Side-chain replacements in a nanobody against a DUF4304 domain-containing protein

The target, a DUF4304 domain-containing protein: MTFRINNLNYNLTELVRRLGYRPIGYTPQNELNCVRPLGGDYPRFHIYLKEDPRIITFNIHLDQKKPSYEGTAAHAGDYESDAVKQEVEWLKKVIYESA

The starting nanobody, numbered sequentially along its chain: ELQLVESGGGLVQAGGSLTVSCAASGDIFGIGRMGWSRQAPGKERELVAEISSDGPTLYADTVKGRFTISRDNAKNTLYLQMNSLKPEDTAMYYCAALQLRRGRPGVYHWGQGTQVTVSG

Here is the predicted structure of the unmutated complex.
Amino acid sequence: MTFRINNLNYNLTELVRRLGYRPIGYTPQNELNCVRPLGGDYPRFHIYLKEDPRIITFNIHLDQKKPSYEGTAAHAGDYESDAVKQEVEWLKKVIYESA
Amino acid sequence: ELQLVESGGGLVQAGGSLTVSCAASGDIFGIGRMGWSRQAPGKERELVAEISSDGPTLYADTVKGRFTISRDNAKNTLYLQMNSLKPEDTAMYYCAALQLRRGRPGVYHWGQGTQVTVSG
């Protein structure tokens, strides 16, 4: 899932750490790769930030080890989609409130 | 400092119910998220449930429909109501909170855990 915010001259690593994310490096495309711990190694949120002069683009997904839980195949997208959607709404809210 | 103390764990029969609590004290300002994780012996810690400050909840599939997370903001206490308990729910249950701080990194806080043992 992708969303954008206005680039108010943010320091990206400070921004993501304020949001409870940990930077783990850059992609070959110079996107900042970050994770949010949820307990163990999985599940975890990954975000990728691309910085442009006017816009910061967030790409978010939930890393699960495996959709192995009973019934998850029928509703795997709904549970994973709902989790990602809630994360995006929370991130937008926290970023907006700290502006 | 923000401190989290879990309580309410114990021994319960399969099919029974139990509520565990997490009291937040000290510097309680800026809590953006709270949740429960659990760890059984020899297994990795896993997410059980999470509640965001704006109200949305998230549950692991293994507990959905049986467990309910809630927060009493007046008491700064997080709850996990566990119904229809199974032996596989046996674990140490940990409370966690993400504290948001203006202009600074967010800090995760963890409690010491409370043991839930389901027999039957």

All structures and changes in binding described here were computed, not measured.

1. Relative to the starting design, replacing binder tyrosine 108 with arginine weakened the predicted interaction. In CDR3, Tyr108 had rested against the target's Gly20 and Pro37, whereas the arginine variant could not be placed reliably. An aromatic ring may have suited that surface better than a flexible, charged chain. The start remained the working design.

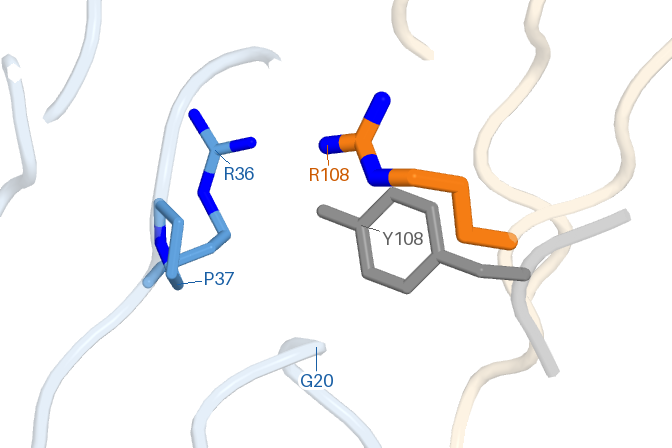
Binder tyrosine 108 to arginine, with the old side chain in gray, the new one in orange, and target Gly20, Arg36 and Pro37 in blue. Here and below, any dashes link polar atoms that lie close in one sampled model; the text counts only contacts that most of the models share.

2. Introduced together, arginine 33 to lysine, threonine 57 to asparagine and glycine 106 to alanine were a large improvement for predicted binding. In CDR1, Lys33 kept the arginine's salt bridge to target Glu87 and its packing against Arg36 and Trp90. Asn57 in CDR2 still only grazed target Gln86, and Ala106 in CDR3 kept the backbone hydrogen bond to target Arg17. The binder's Tyr108 moved its packing from Gly20 and Pro37 to Arg36. These similar contacts did not explain so large a gain. All three replacements entered the working design.

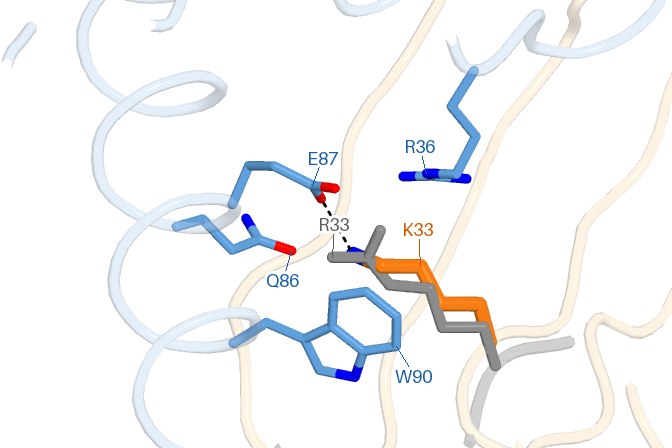
Arginine 33 to lysine, with target Arg36, Gln86, Glu87 and Trp90.

3. With leucine 58 to isoleucine, the modelled interface was worse than that of the working design. This CDR2 side chain gave up target Tyr79 and lay against Ala83 instead. Since the two isomers are similarly hydrophobic, shape was the likely cause. Leucine stayed.

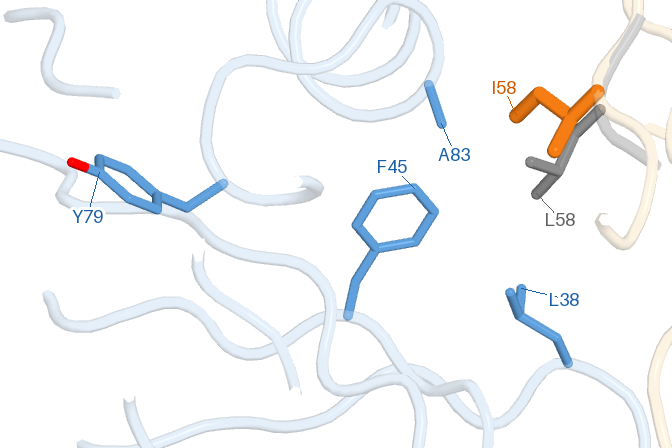
Leucine 58 to isoleucine, with target Leu38, Phe45, Tyr79 and Ala83.

4. In the asparagine 57 to threonine variant, predicted recognition of the target improved, and the restored threonine was carried forward. Either residue only brushed target Gln86, and binder Tyr108 stopped packing against Arg36, so the contacts offered no clear reason. The result did suggest that the gain in trial 2 had come from Lys33, Ala106 or both.

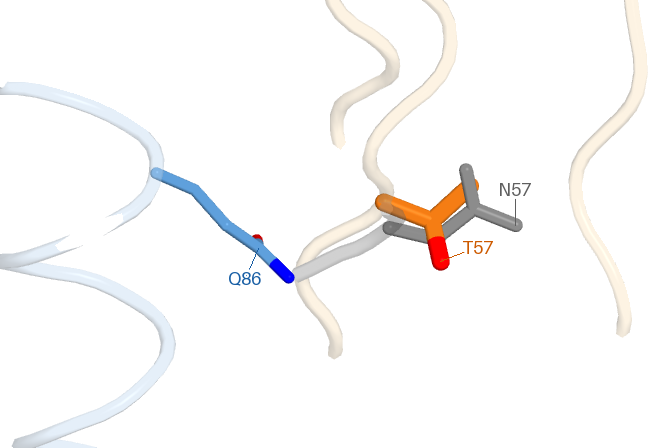
Asparagine 57 to threonine, beside target Gln86.

5. The glutamate 50 to tyrosine variant was expected to bind far worse than the working design. Glu50 in CDR2 had formed a salt bridge with target Arg36, despite lying near the negative Glu87. With tyrosine, no dependable binding arrangement emerged. A bulky, neutral ring probably could not substitute for the charge pair, and glutamate was retained.

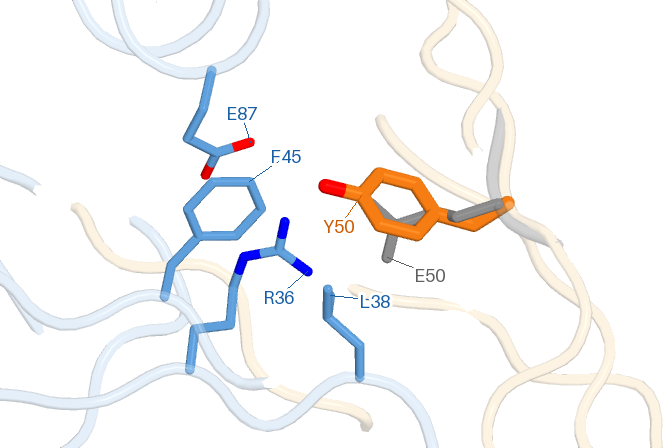
Glutamate 50 to tyrosine, overlaid on the earlier design's pose, with target Arg36, Leu38, Phe45 and Glu87.

6. Relative to the working design, leucine 58 to tryptophan made the computed interaction weaker. The large ring lay against target Pro43 and Ala83 instead of Tyr79, and the neighbouring binder Tyr59 lost its backbone hydrogen bond to Tyr79. A new hydrogen bond from binder Tyr108 to the backbone of target Pro37 apparently did not compensate. Again, fit seemed to matter more than hydrophobicity alone.

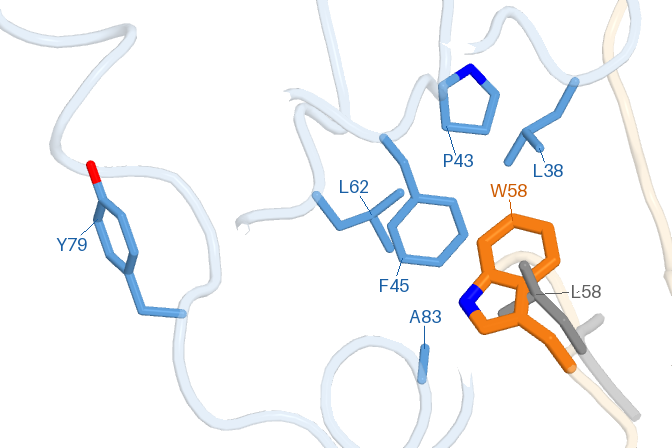
Leucine 58 to tryptophan, with target residues including Pro43, Tyr79 and Ala83.

7. Made together, serine 53 to phenylalanine, proline 105 to isoleucine and tyrosine 108 to phenylalanine were a setback for predicted binding. Phe53 in CDR2 leaned on target Trp90, which serine had scarcely reached, and Ile105 in CDR3 met target Arg17 as proline had. Lacking a hydroxyl, Phe108 lost the hydrogen bond that Tyr108 by then made to target Arg36, and settled against Pro37 and Leu38. Binder Ser37, Leu47 and Glu50 also gained contacts, so added contacts were no guarantee of a better design. No single replacement could be blamed, and none was kept.

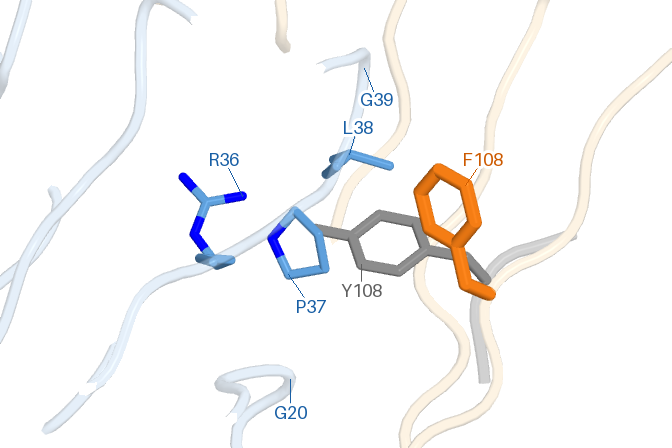
Tyrosine 108 to phenylalanine, with target Gly20, Arg36, Pro37, Leu38 and Gly39.

8. With serine 53 to aspartate, the modelled interface was better than that of the working design. Where serine had hardly engaged, Asp53 formed a hydrogen bond with target Trp90 and a salt bridge with Lys93. A carboxylate can accept a bond from an indole NH while pairing with lysine, which plausibly explained the gain. Elsewhere in the binder, Leu58 gained contact with target Ala83, Asp54 gave up its own salt bridge to Lys93, and Tyr59 and Lys64 lost contacts with Tyr79. Asp53 joined the working design.

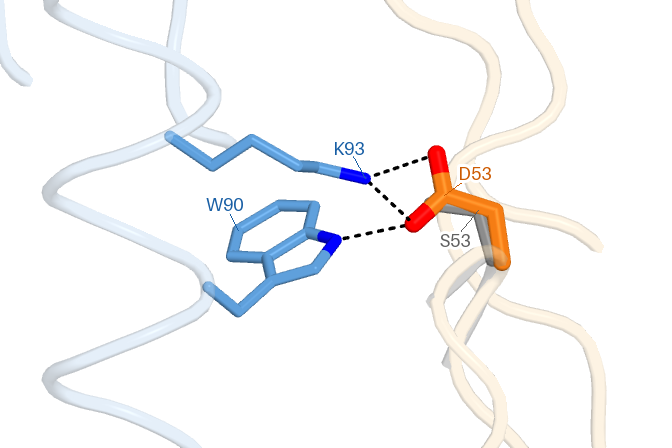
Serine 53 to aspartate, with target Trp90 and Lys93.

9. In the variant combining lysine 33 to tyrosine, leucine 98 to isoleucine and glycine 103 to glutamate, predicted recognition was far poorer. Lys33 had paired with target Glu87, while in CDR3 Leu98 had rested on target Gly20 and Gly103 had skimmed Arg18. The variant had no reliable placement on the target. Losing the salt bridge was one possible cause, but this trial could not separate the replacements, and all were dropped.

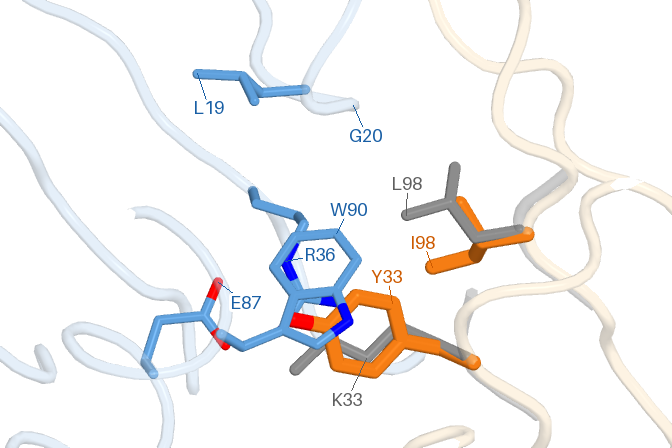
Lysine 33 to tyrosine and leucine 98 to isoleucine, overlaid on the earlier pose, with target Leu19, Gly20, Arg36, Glu87 and Trp90.

10. A variant with lysine 33 to isoleucine, leucine 100 to glutamate and tyrosine 108 to aspartate was expected to bind far worse than the working design. Leu100 in CDR3 had covered target Trp90 and Val94, while Lys33 and Tyr108 had bonded to Glu87 and Arg36, respectively. The new complex could not be modelled with confidence. Putting a charge on a hydrophobic patch may have been costly, as may losing either polar contact.

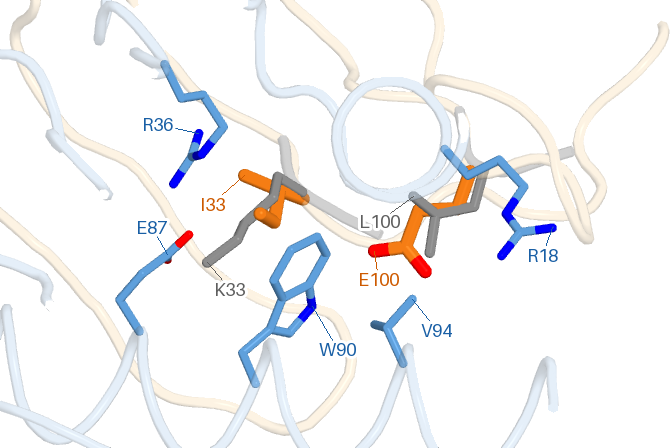
Lysine 33 to isoleucine and leucine 100 to glutamate, overlaid on the earlier pose, with target Arg18, Arg36, Glu87, Trp90 and Val94.

11. Alanine 106 to tryptophan made the predicted interaction much weaker. Trp106 preserved the backbone hydrogen bond with target Arg17, added packing against Arg17 and Gly20, and bonded to the backbone of Tyr21. However, the binder shifted on the target, its Gly32 losing a hydrogen bond to Trp90 and its Pro105 losing contact with Arg17. The ring probably found room only at the expense of the wider fit. Alanine stayed.

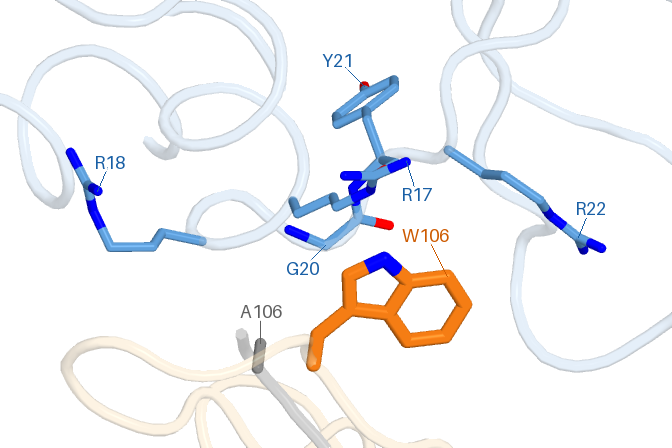
Alanine 106 to tryptophan, with target Arg17, Arg18, Gly20, Tyr21 and Arg22.

12. Introduced alone, lysine 33 to tyrosine was a large setback for predicted binding. Lysine had lain against target Arg36 and Trp90 while reaching Glu87, and tyrosine left the binder's position uncertain. This replacement was therefore enough to cause a loss like that in trial 9, though it did not show the other two to be harmless. The site appeared to want a slender, positive side chain, even with Arg36 nearby.

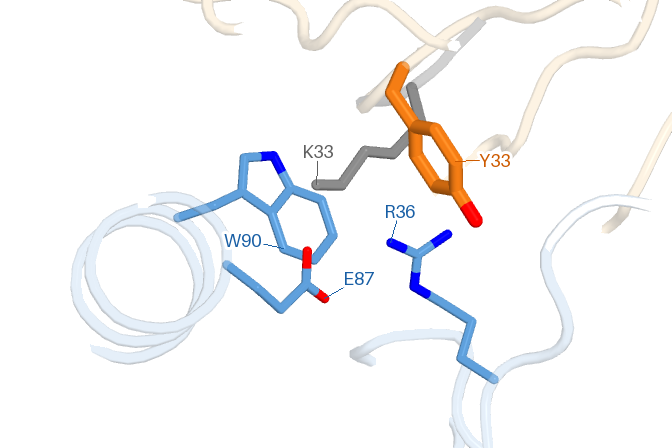
Lysine 33 to tyrosine, overlaid on the earlier pose, with target Arg36, Glu87 and Trp90.

13. With tyrosine 108 to glutamate, the modelled interface was far worse than that of the working design. Tyrosine's hydrogen bond to target Arg36 disappeared, and glutamate, although opposite in charge to that arginine, found no lasting partner. Taken with trial 1, this suggested that neither charge could stand in for the tyrosine side chain.

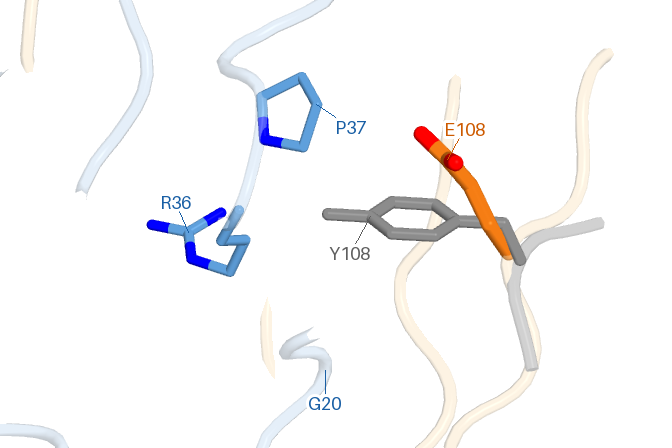
Tyrosine 108 to glutamate, with target Gly20, Arg36 and Pro37.

14. In the arginine 104 to tryptophan variant, predicted recognition was about equal to that of the working design. Both side chains at this CDR3 position made only glancing contact with target Arg18, which probably explained the tolerance. Binder Leu58 lost its contact with Ala83 at no evident cost. Arginine was retained.

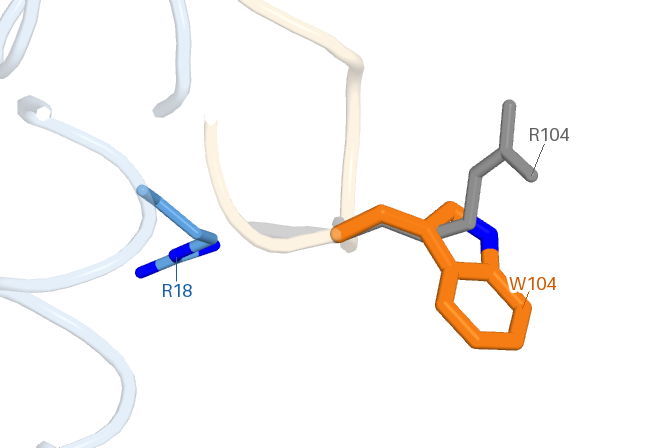
Arginine 104 to tryptophan, beside target Arg18.

15. The alanine 106 to serine variant was expected to bind worse than the working design. Serine kept the backbone bond to target Arg17 and added hydrogen bonds to the backbones of Arg17 and Gly20, while binder Leu58 lost contact with Ala83. The new bonds may not have repaid the cost of stripping water from a hydroxyl. Together with trial 11, this pointed to a preference for a small, nonpolar residue.

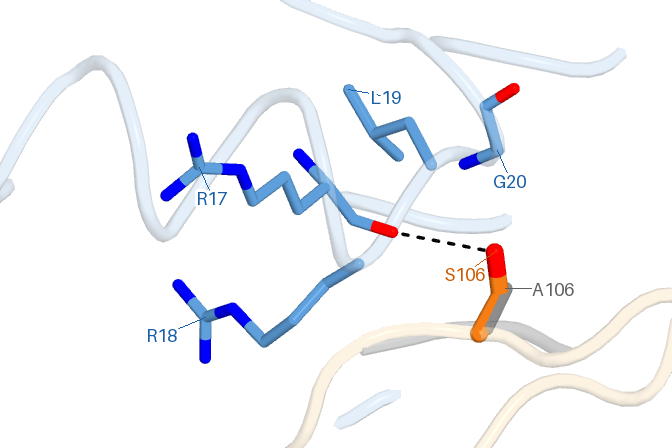
Alanine 106 to serine, with target Arg17, Arg18, Leu19 and Gly20.

16. Relative to the working design, leucine 58 to proline made the computed interaction much weaker. Leucine had by then been resting against target Leu38 and Ala83, whereas proline met Ala83 and Gln86. Binder Asp53 lost its bonds to Trp90 and Lys93, although Asp54 regained its salt bridge to Lys93 and Leu98 reached Trp90. Proline restricts the backbone and may have disturbed CDR2 more widely. Leucine stayed.

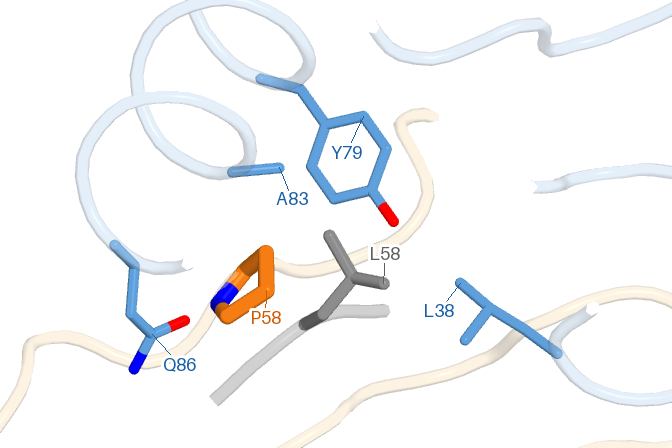
Leucine 58 to proline, with target Leu38, Tyr79, Ala83 and Gln86.

The best design overall was the working design from trial 8, carrying arginine 33 to lysine, serine 53 to aspartate and glycine 106 to alanine. Its interface was modelled with confidence, and it was predicted to bind far better than the start.

Its sequence: ELQLVESGGGLVQAGGSLTVSCAASGDIFGIGKMGWSRQAPGKERELVAEISDDGPTLYADTVKGRFTISRDNAKNTLYLQMNSLKPEDTAMYYCAALQLRRGRPAVYHWGQGTQVTVSG

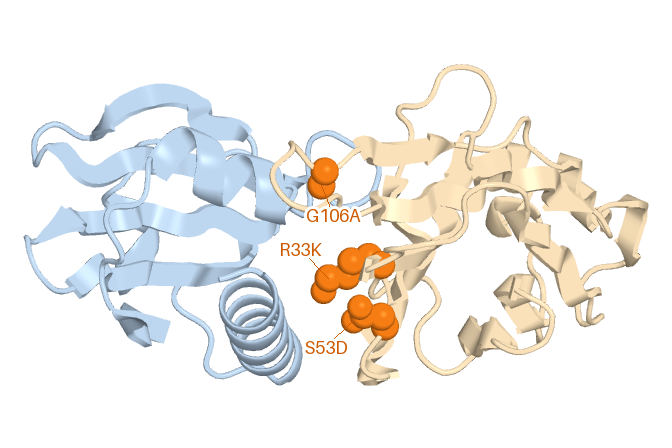
The whole final complex, with the target in pale blue, the binder in pale orange, and side chains that differ from the start as orange spheres.

The predictions favored a binder with three well-placed charges: Lys33 facing target Glu87, Glu50 facing Arg36, and Asp53 facing Lys93 and Trp90. Around these, they favored leucine at 58 against target Leu38 and Ala83, tyrosine at 108 beside Arg36, and a small alanine at 106, whose backbone bonded to Arg17. Binder Leu98, Leu100 and Pro105 added nonpolar packing, though none was replaced alone.

The changes to avoid were tyrosine in place of the charges at 33 or 50, a charge at 108, bulk or a hydroxyl at 106, and a differently shaped hydrophobic residue at 58. In these models, matching the target's charges and shape counted for more than adding contacts.